# Nanobody mutations against a Vibrio pyridoxamine 5'-phosphate oxidase putative domain-containing protein

Target sequence: MNKNIDKSLIKFLNKNKILTLCVSSGEELWAASCIFSFNEIDVSAIISTSHKTRHASMMTENNIVAGTIGSKLSLLKSMGIQYRGVINLLEGERYTVAKGSYLKKYPYLKNKVSDIWKISFDEIKLVSMTMGRHHRIEWLRDNHTRIN

Starting nanobody, numbered sequentially like the target: QVQLVESGGGLVQAGGSLRLACIASGRTISDYIMAWFRQAPGKEREFVAAIVWRLGLTYYGESVKGRFTISRDNAKNTVYLQMNRLKPEDTAVYFCAAAERGYGPIRDPDRYDFWGQGTQVTVSS

Modelled complex:
């Protein structure tokens, strides 16, 4: 039986709309907020952002990315994701499919979509704290079991 | 699978020009990064140029910037490297490479998933 991504992690990813995307190129670092949709089948995030942005220029040159999803919920409860992955620009059929799923979640963005990028997550860590108690859920991509 | 075949190499005098071609077959390459690398005897492969296919964005190694131009022809599934003002130091085997889902910096050979067999360029004094 293949191990799937934890259902509570999927629920958190599907509930959130914005990720922080951290990119690097050479000695430079940059960060931007992006609206995303999660795909649980391949454990990825789809974002729409122009290739003309600073973060897009940097991630084109070095496509290793990291970031966060979620934020502090209250003074006594917090929940957030730290992630690492690989970002790629989508073209052709992959673009069309990803754009379709993105607009299914965000139909009001139909006229705002620009370039479509996919973050293939390699590592996801959900950390939560409730009443001083820490809980974490971790997912790591297994390259040996990756199929397409 | 993507297969890459280089052509256009040869012997040229210093100051001359050559145009390399890399024909891709097997798949549509519209979402690929295509690159040229070169390797002189006894040296590591050196990044020469890359093009992000759909966007037409280009990147160059410092030693060739201003002299070499990478371009594409969508209809022929072909990437070109126009090499002008050639120097003896440009003598190397030139490899075409493609990255579909590679990992890391665009200038790093490890980013690229598919490689051609290479074409020899020799620049005489």
């Amino acid at each position: 039986m293949n191990k799937n991504i934890d259902k509570s992690l999927i629920k958190f990813l599907n509930k959130n709309k914005i990720l922080t995307l951290c990119v690097s190129s050479g000695e430079e670092l940059w960060a931007a907020s992006c609206i995303f949709s999660f795909n649980e089948i391949d454990v990825s995030a789809i974002i729409s952002t122009s290739h003309k942005t600073r973060h897009a220029s940097m991630m084109t040159e070095n496509n290793i990315v990291a970031g966060t999803i979620g934020s502090k919920l209250s003074l006594l409860k917090s929940m957030g994701i730290q992630y690492r992955g690989v970002i790629n620009l989508l073209e052709g059929e992959r673009y069309t499919v990803a754009k379709g799923s993105y607009l299914k979640k965000y139909p009001y963005l139909k006229n705002k979509v620009s370039d479509i990028w996919k973050i293939s997550f390699d590592e996801i860590k959900l950390v939560s704290m409730t009443m001083g108690r820490h809980h974490r859920i971790e997912w790591l991509r297994d390259n040996h079991t990756r199929i397409n | 699978q993507v297969q890459l075949v280089e052509s256009g190499g040869g012997l040229v005098q210093a100051g001359g020009s050559l145009r390399l071609a890399c024909i891709a077959s097997g798949r549509t390459i519209s979402d690929y990064i295509m690159a040229w690398f070169r390797q002189a005897p006894g040296k590591e492969r050196e990044f020469v140029a890359a093009i992000v296919w759909r966007l037409g964005l280009t990147y160059y190694g410092e030693s060739v910037k201003g002299r070499f131009t990478i371009s594409r022809d969508n209809a022929k599934n072909t990437v070109y490297l126009q090499m002008n003002r050639l120097k003896p130091e440009d003598t190397a085997v030139y490899f075409c490479a493609a990255a579909e889902r590679g990992y890391g910096p665009i200038r790093d050979p490890d980013r690229y998933d598919f490689w051609g067999q290479g074409t020899q360029v020799t620049v005489s004094s």

All structures and binding outcomes here are computational predictions, computed rather than measured.

## Mutant 1: E100D, R101N, R111N

Problem: How does the nanobody fare with E100D, R101N and R111N in CDR3?

Solution: It is far less likely to bind, by the model, and cannot be placed reliably. In the parent sequence, E100 forms a salt bridge with target R94, R101 sits near that same positive charge, and R111 rests against target N63. Any relief from repulsion may be outweighed by the shorter reach of D100 and N111.

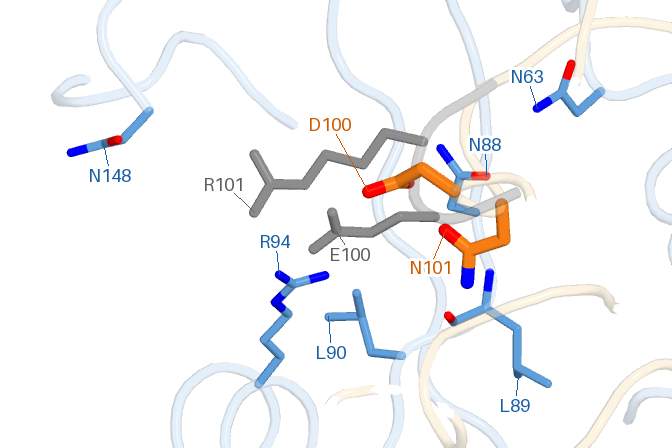
R101N and E100D laid onto the parent pose near target N88 and R94, with old side chains gray, new ones orange and target residues blue. Only one of the repeated predictions is pictured each time, with dashes for its possible hydrogen bonds; some don't hold up in repeat predictions, and the text doesn't count them.

## Mutant 2: R54H, R107Y

Problem: What follows from R54H in CDR2 together with R107Y in CDR3?

Solution: The modelled interaction gets weaker, and the pose becomes uncertain. Binder R54 pairs with target E91 and D115, and binder R107 with target E61. Mostly uncharged histidine and neutral tyrosine are probably poor substitutes beside these acids.

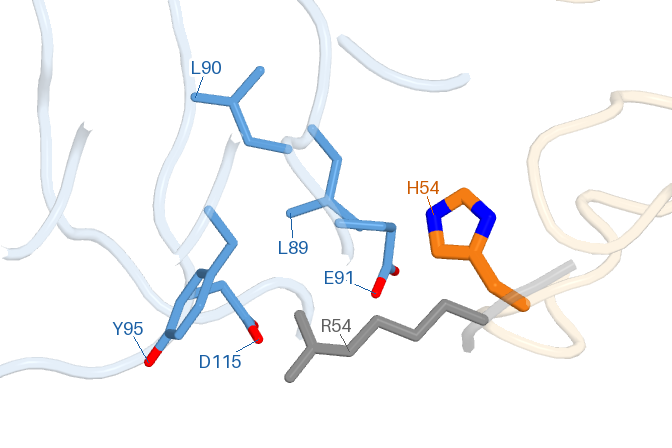
R54H near target L89, E91 and D115.

## Mutant 3: R101S, Y103N

Problem: What happens when CDR3 takes R101S and Y103N?

Solution: The calculation strongly disfavors the pair and finds no dependable pose. The parent's Y103 lies against target I64 and V86 and hydrogen-bonds to target R84. Polar asparagine may suit that partly hydrophobic patch poorly, and removing the binder's R101 charge again brings no rescue.

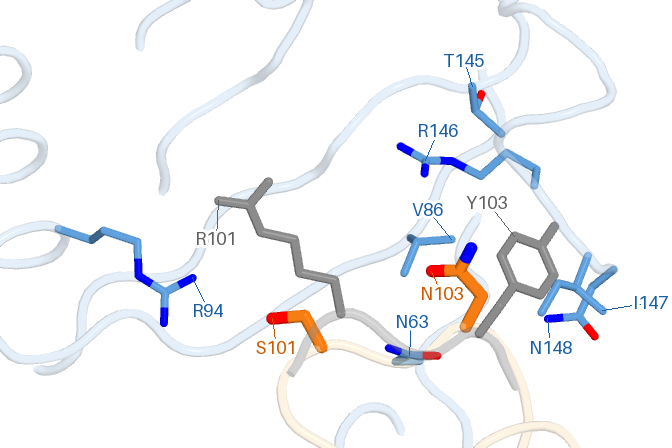
Y103N and R101S with target N63, V86 and R94.

## Mutant 4: L57T, G102L, R107K

Problem: How do L57T, G102L and R107K compare with the parent sequence?

Solution: Binding becomes much less likely, by the model, with no clear docking position. Binder L57 has no lasting contact to lose, but the G102 backbone hydrogen-bonds to target N63. Leucine could disturb that turn, while lysine keeps R107's charge but may meet target E61 differently.

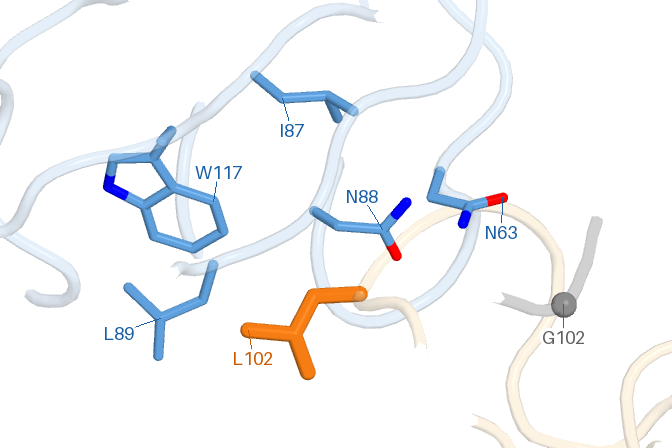
G102L laid onto the parent pose near target N63, N88 and L89.

## Mutant 5: D31S, R107E

Problem: What is the effect of D31S in CDR1 combined with R107E?

Solution: The modelled interaction weakens sharply, leaving the arrangement unresolved. The parent's D31 touches target E91 and forms a salt bridge with target R94. Serine drops that charge, while R107E turns an attraction to target E61 into a likely repulsion. Their shares of the loss cannot be separated.

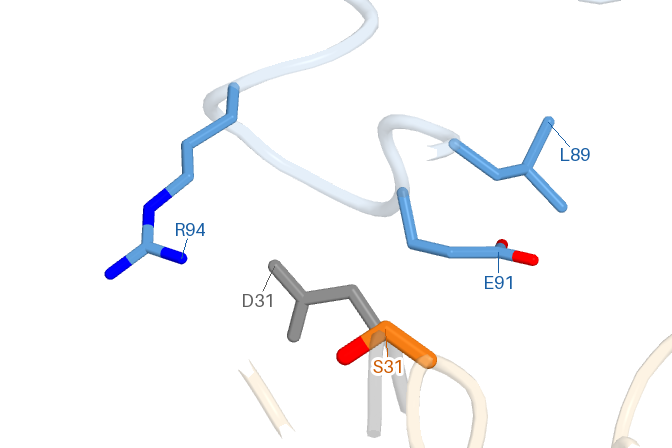
D31S beside target L89, E91 and R94.

## Mutant 6: D31V, L55F, G102Y

Problem: D31V, L55F and G102Y change all three CDRs, so what does the model make of them?

Solution: This mutant is heavily disfavored and has no trustworthy placement. Binder L55 fits against target H51 and L89, where a rigid ring may be awkward. The mutant also gives up D31's charge and adds an aromatic side chain where G102's backbone meets target N63.

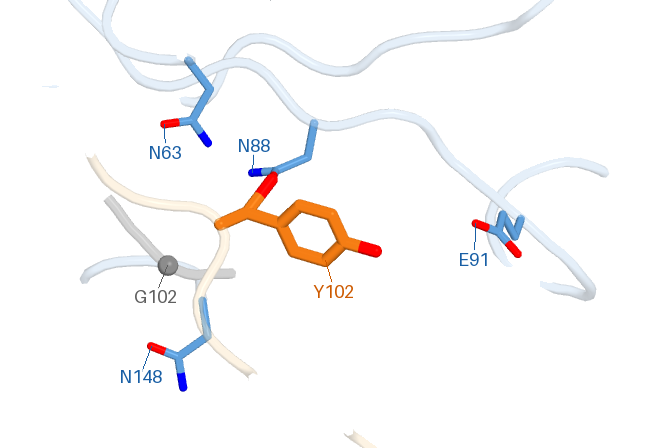
G102Y with target N63, N88 and E91.

## Mutant 7: R54Y, I106R

Problem: Where do R54Y and I106R leave the design?

Solution: It is far less likely to bind, by the model, and its pose is in doubt. Binder I106 leans on target E61, and their backbones share a hydrogen bond. Arginine might seem a natural partner for that acid, but it could unsettle the close fit, while R54Y removes the charge facing target E91 and D115.

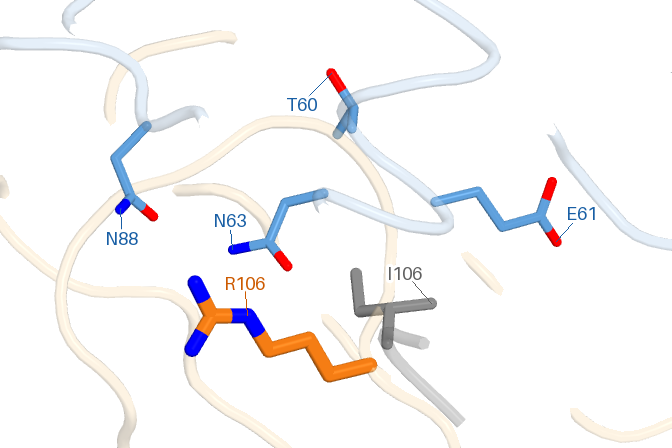
I106R laid onto the parent pose near target T60, E61 and N63.

## Mutant 8: L57D, R101G

Problem: What comes of pairing L57D with R101G?

Solution: The modelled interaction gets much weaker, with no settled pose. The contacts do not explain this, since binder L57 has no steady partner and R101 sits near a like charge, target R94. Glycine might loosen CDR3, or the added negative charge might be unwelcome.

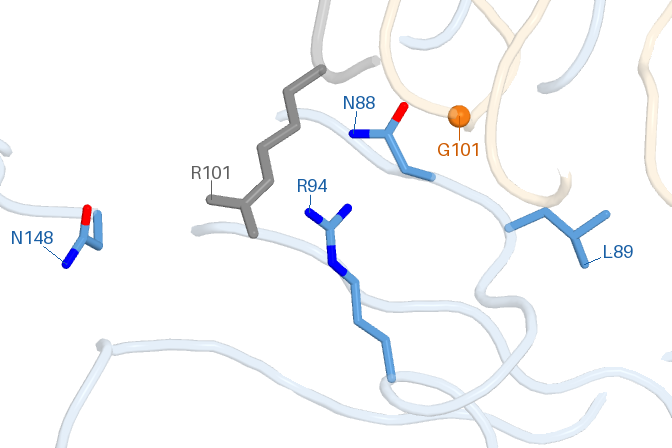
R101G laid onto the parent pose near target N88, L89 and R94.

## Mutant 9: P105D, R111E

Problem: How does CDR3 respond to two acids, P105D and R111E?

Solution: The calculation disfavors them by a wide margin and cannot position the nanobody with confidence. The parent's P105 and R111 rest on target N62 and N63, respectively. Losing proline may relax the loop, and the acids could be repelled by nearby target E61.

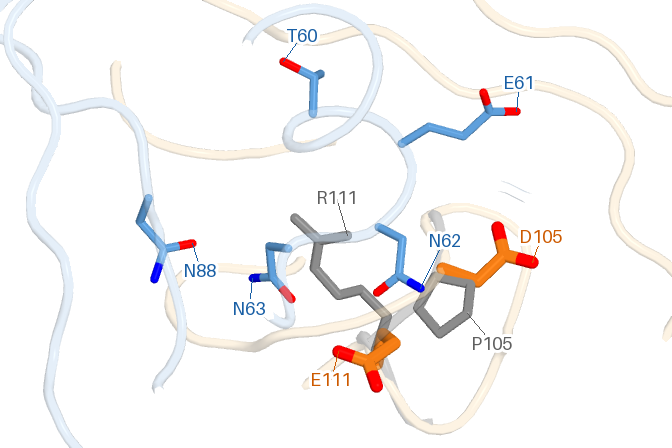
R111E and P105D laid onto the parent pose near target E61, N62 and N63.

## Mutant 10: G102F, Y103L, G104K

Problem: What do the consecutive mutations G102F, Y103L and G104K do?

Solution: They make binding far less likely, by the model, and no reliable complex emerges. Both binder glycines hydrogen-bond to target N63 through their backbones, and replacing them together may distort the turn. Leucine also lacks the hydroxyl that Y103 can offer target R84.

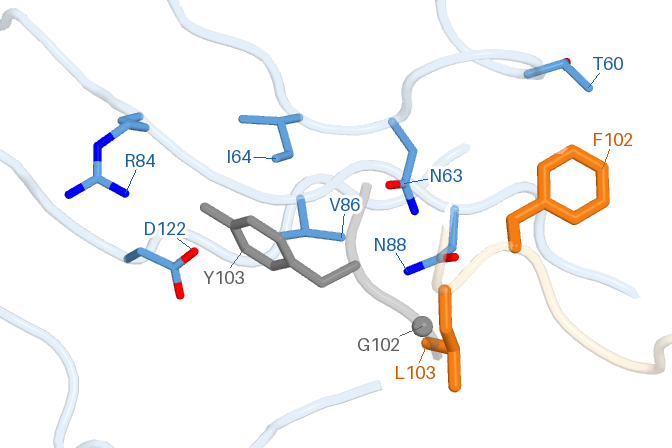
Y103L and G102F with target N63, I64, R84 and V86.

## Mutant 11: P105R, R111N

Problem: What is the result of P105R with R111N?

Solution: A much weaker modelled interaction results, with an uncertain pose. The binder residues lying on target N62 and N63 change again. Since this pair and the acidic pair both fare poorly, shape may matter more here than charge.

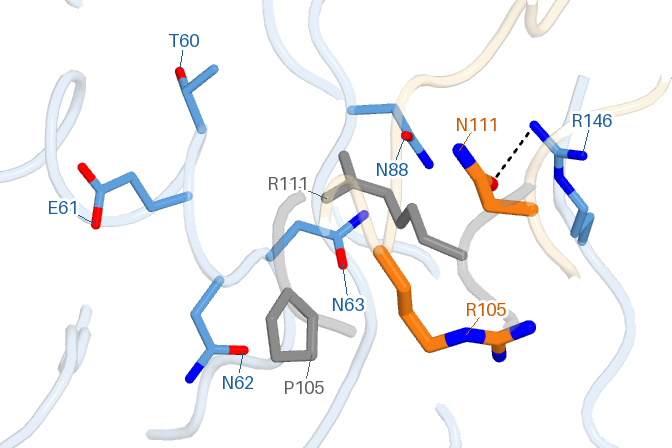
P105R and R111N near target E61, N62 and N63.

## Mutant 12: D31T, L55S, G104A

Problem: How does the nanobody do with D31T, L55S and G104A?

Solution: The set is strongly disfavored by the calculation, which gives no firm placement. Serine is probably too small and polar to replace binder L55 against target H51 and L89. Even alanine could strain the G104 backbone at target N63, and D31's charge disappears too.

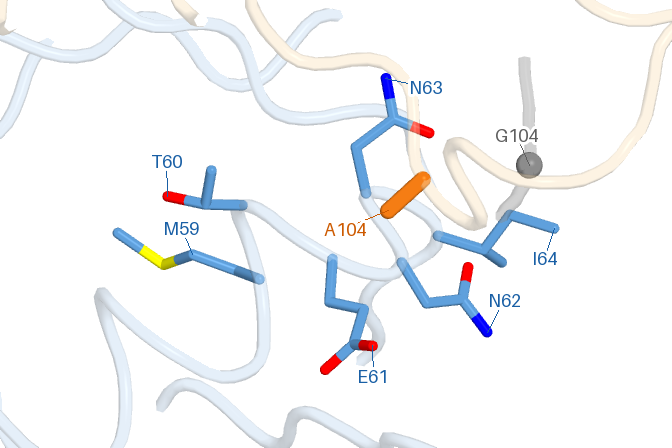
G104A laid onto the parent pose near target E61, N62 and N63.

## Mutant 13: L57K, D110N

Problem: What changes with L57K in CDR2 and D110N in CDR3?

Solution: The mutant is more likely to bind, by the model, and becomes the parent sequence. Binder K57 hydrogen-bonds to target S57, where leucine had no steady partner. Binder position 110 makes no lasting contact before or after. Elsewhere, binder R54 gains packing on target L89, and binder Y103 leaves target I64 while gaining packing and a hydrogen bond with target D122. Lysine's long, polar side chain may help, though neither mutation is tested alone.

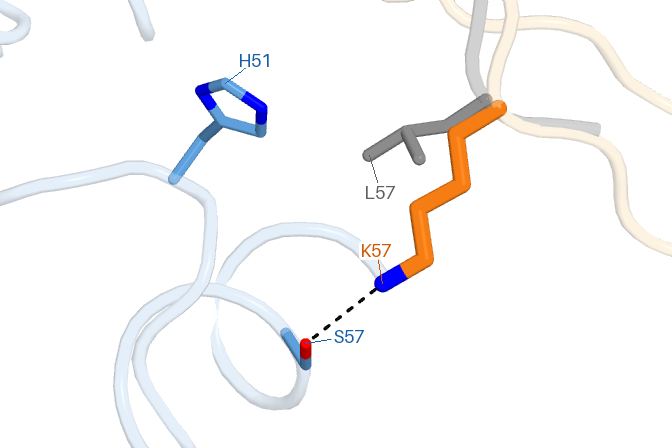
L57K beside target H51 and S57.

## Mutant 14: D31P, G102K, Y103G

Problem: What happens when D31P, G102K and Y103G join K57 and N110?

Solution: The modelled interaction gets far stronger, and this mutant becomes the parent sequence. Yet the mutated residues lose contacts. P31 gives up target E91 and R94, and K102 only grazes target N63, without glycine's hydrogen bond. G103 loses tyrosine's hold on target V86 and D122 and just brushes N63, I64 and V86.

New contacts appear at binder Y32, which now lies against target N88, L89 and L90. Binder R101 also escapes the like charge of target R94, although the R54 salt bridge to target E91 and the K57 hydrogen bond vanish. Proline may reshape CDR1 while the relocated glycine lets CDR3 adjust. Other replacements at these positions appear only in disfavored mutants, so the particular residues or their combination probably matter.

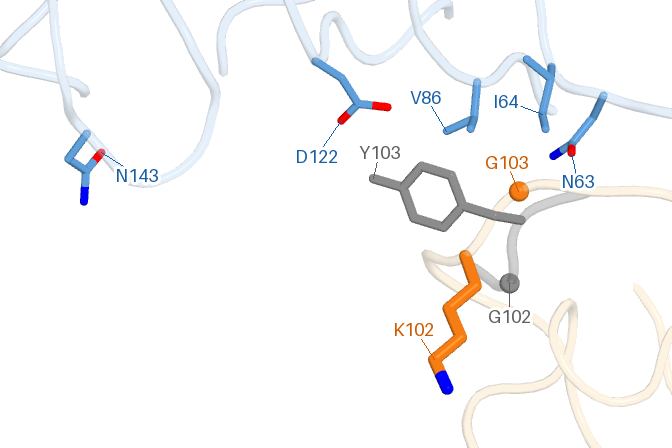
Y103G and G102K near target N63, I64, V86 and D122.

## Mutant 15: L55R, I106S, R111P

Problem: How do L55R, I106S and R111P affect this parent sequence?

Solution: Binding is much less likely, by the model, and the pose is no longer dependable, so the parent stays. Arginine puts a charge where binder L55 meets target H51 and L89. Serine offers less surface than I106 to target E61, and proline probably cannot match R111's reach to target N63.

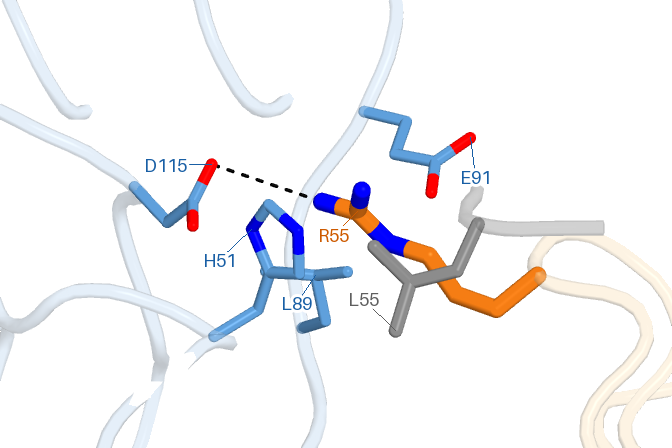
L55R near target H51, L89, E91 and D115.

## What the target wants

Mutant 14 is the best design, carrying D31P, L57K, G102K, Y103G and D110N. It is far more likely to bind than the start, by the model, and its interface is predicted with confidence.

Final sequence: QVQLVESGGGLVQAGGSLRLACIASGRTISPYIMAWFRQAPGKEREFVAAIVWRLGKTYYGESVKGRFTISRDNAKNTVYLQMNRLKPEDTAVYFCAAAERKGGPIRDPNRYDFWGQGTQVTVSS

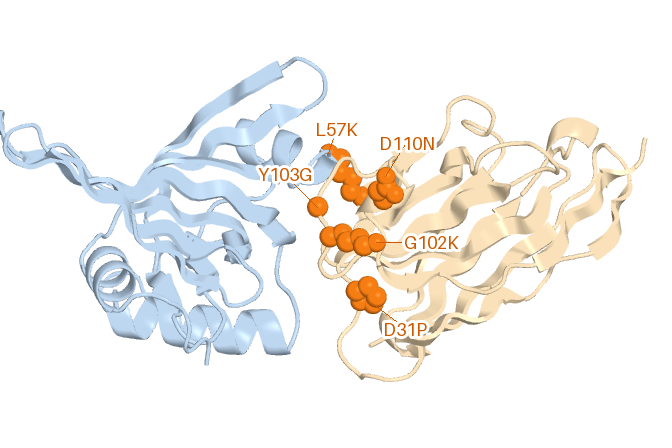
The final complex, with the target pale blue, the nanobody pale orange and side chains that differ from the start as orange spheres.

The predictions favor hydrophobic and aromatic packing around target L89 and R94. Binder Y32 covers target N88 through L90 and both touches and hydrogen-bonds to R94, which binder I29 also contacts. Binder L55 supplies an aliphatic surface for target H51 and L89. A long, positive side chain suits binder position 54, where arginine lies on target L89 and E91, hydrogen-bonds to the L90 backbone and pairs with D115.

Along target T60 to N63, the predictions favor a close fit of shape and backbone. Binder Y59 lays its ring on T60 and E61, branched I106 packs and hydrogen-bonds with E61, and P105 meets N62. Small G104 offers its backbone to N63, which the long R111 also touches.

The calculations argue against removing the charge of binder R54, replacing L55, R107 or R111, or disturbing G104 through I106, though each warning rests on combined mutations. The starting contacts of binder positions 31, 102 and 103 appear expendable when the loops find a better overall fit.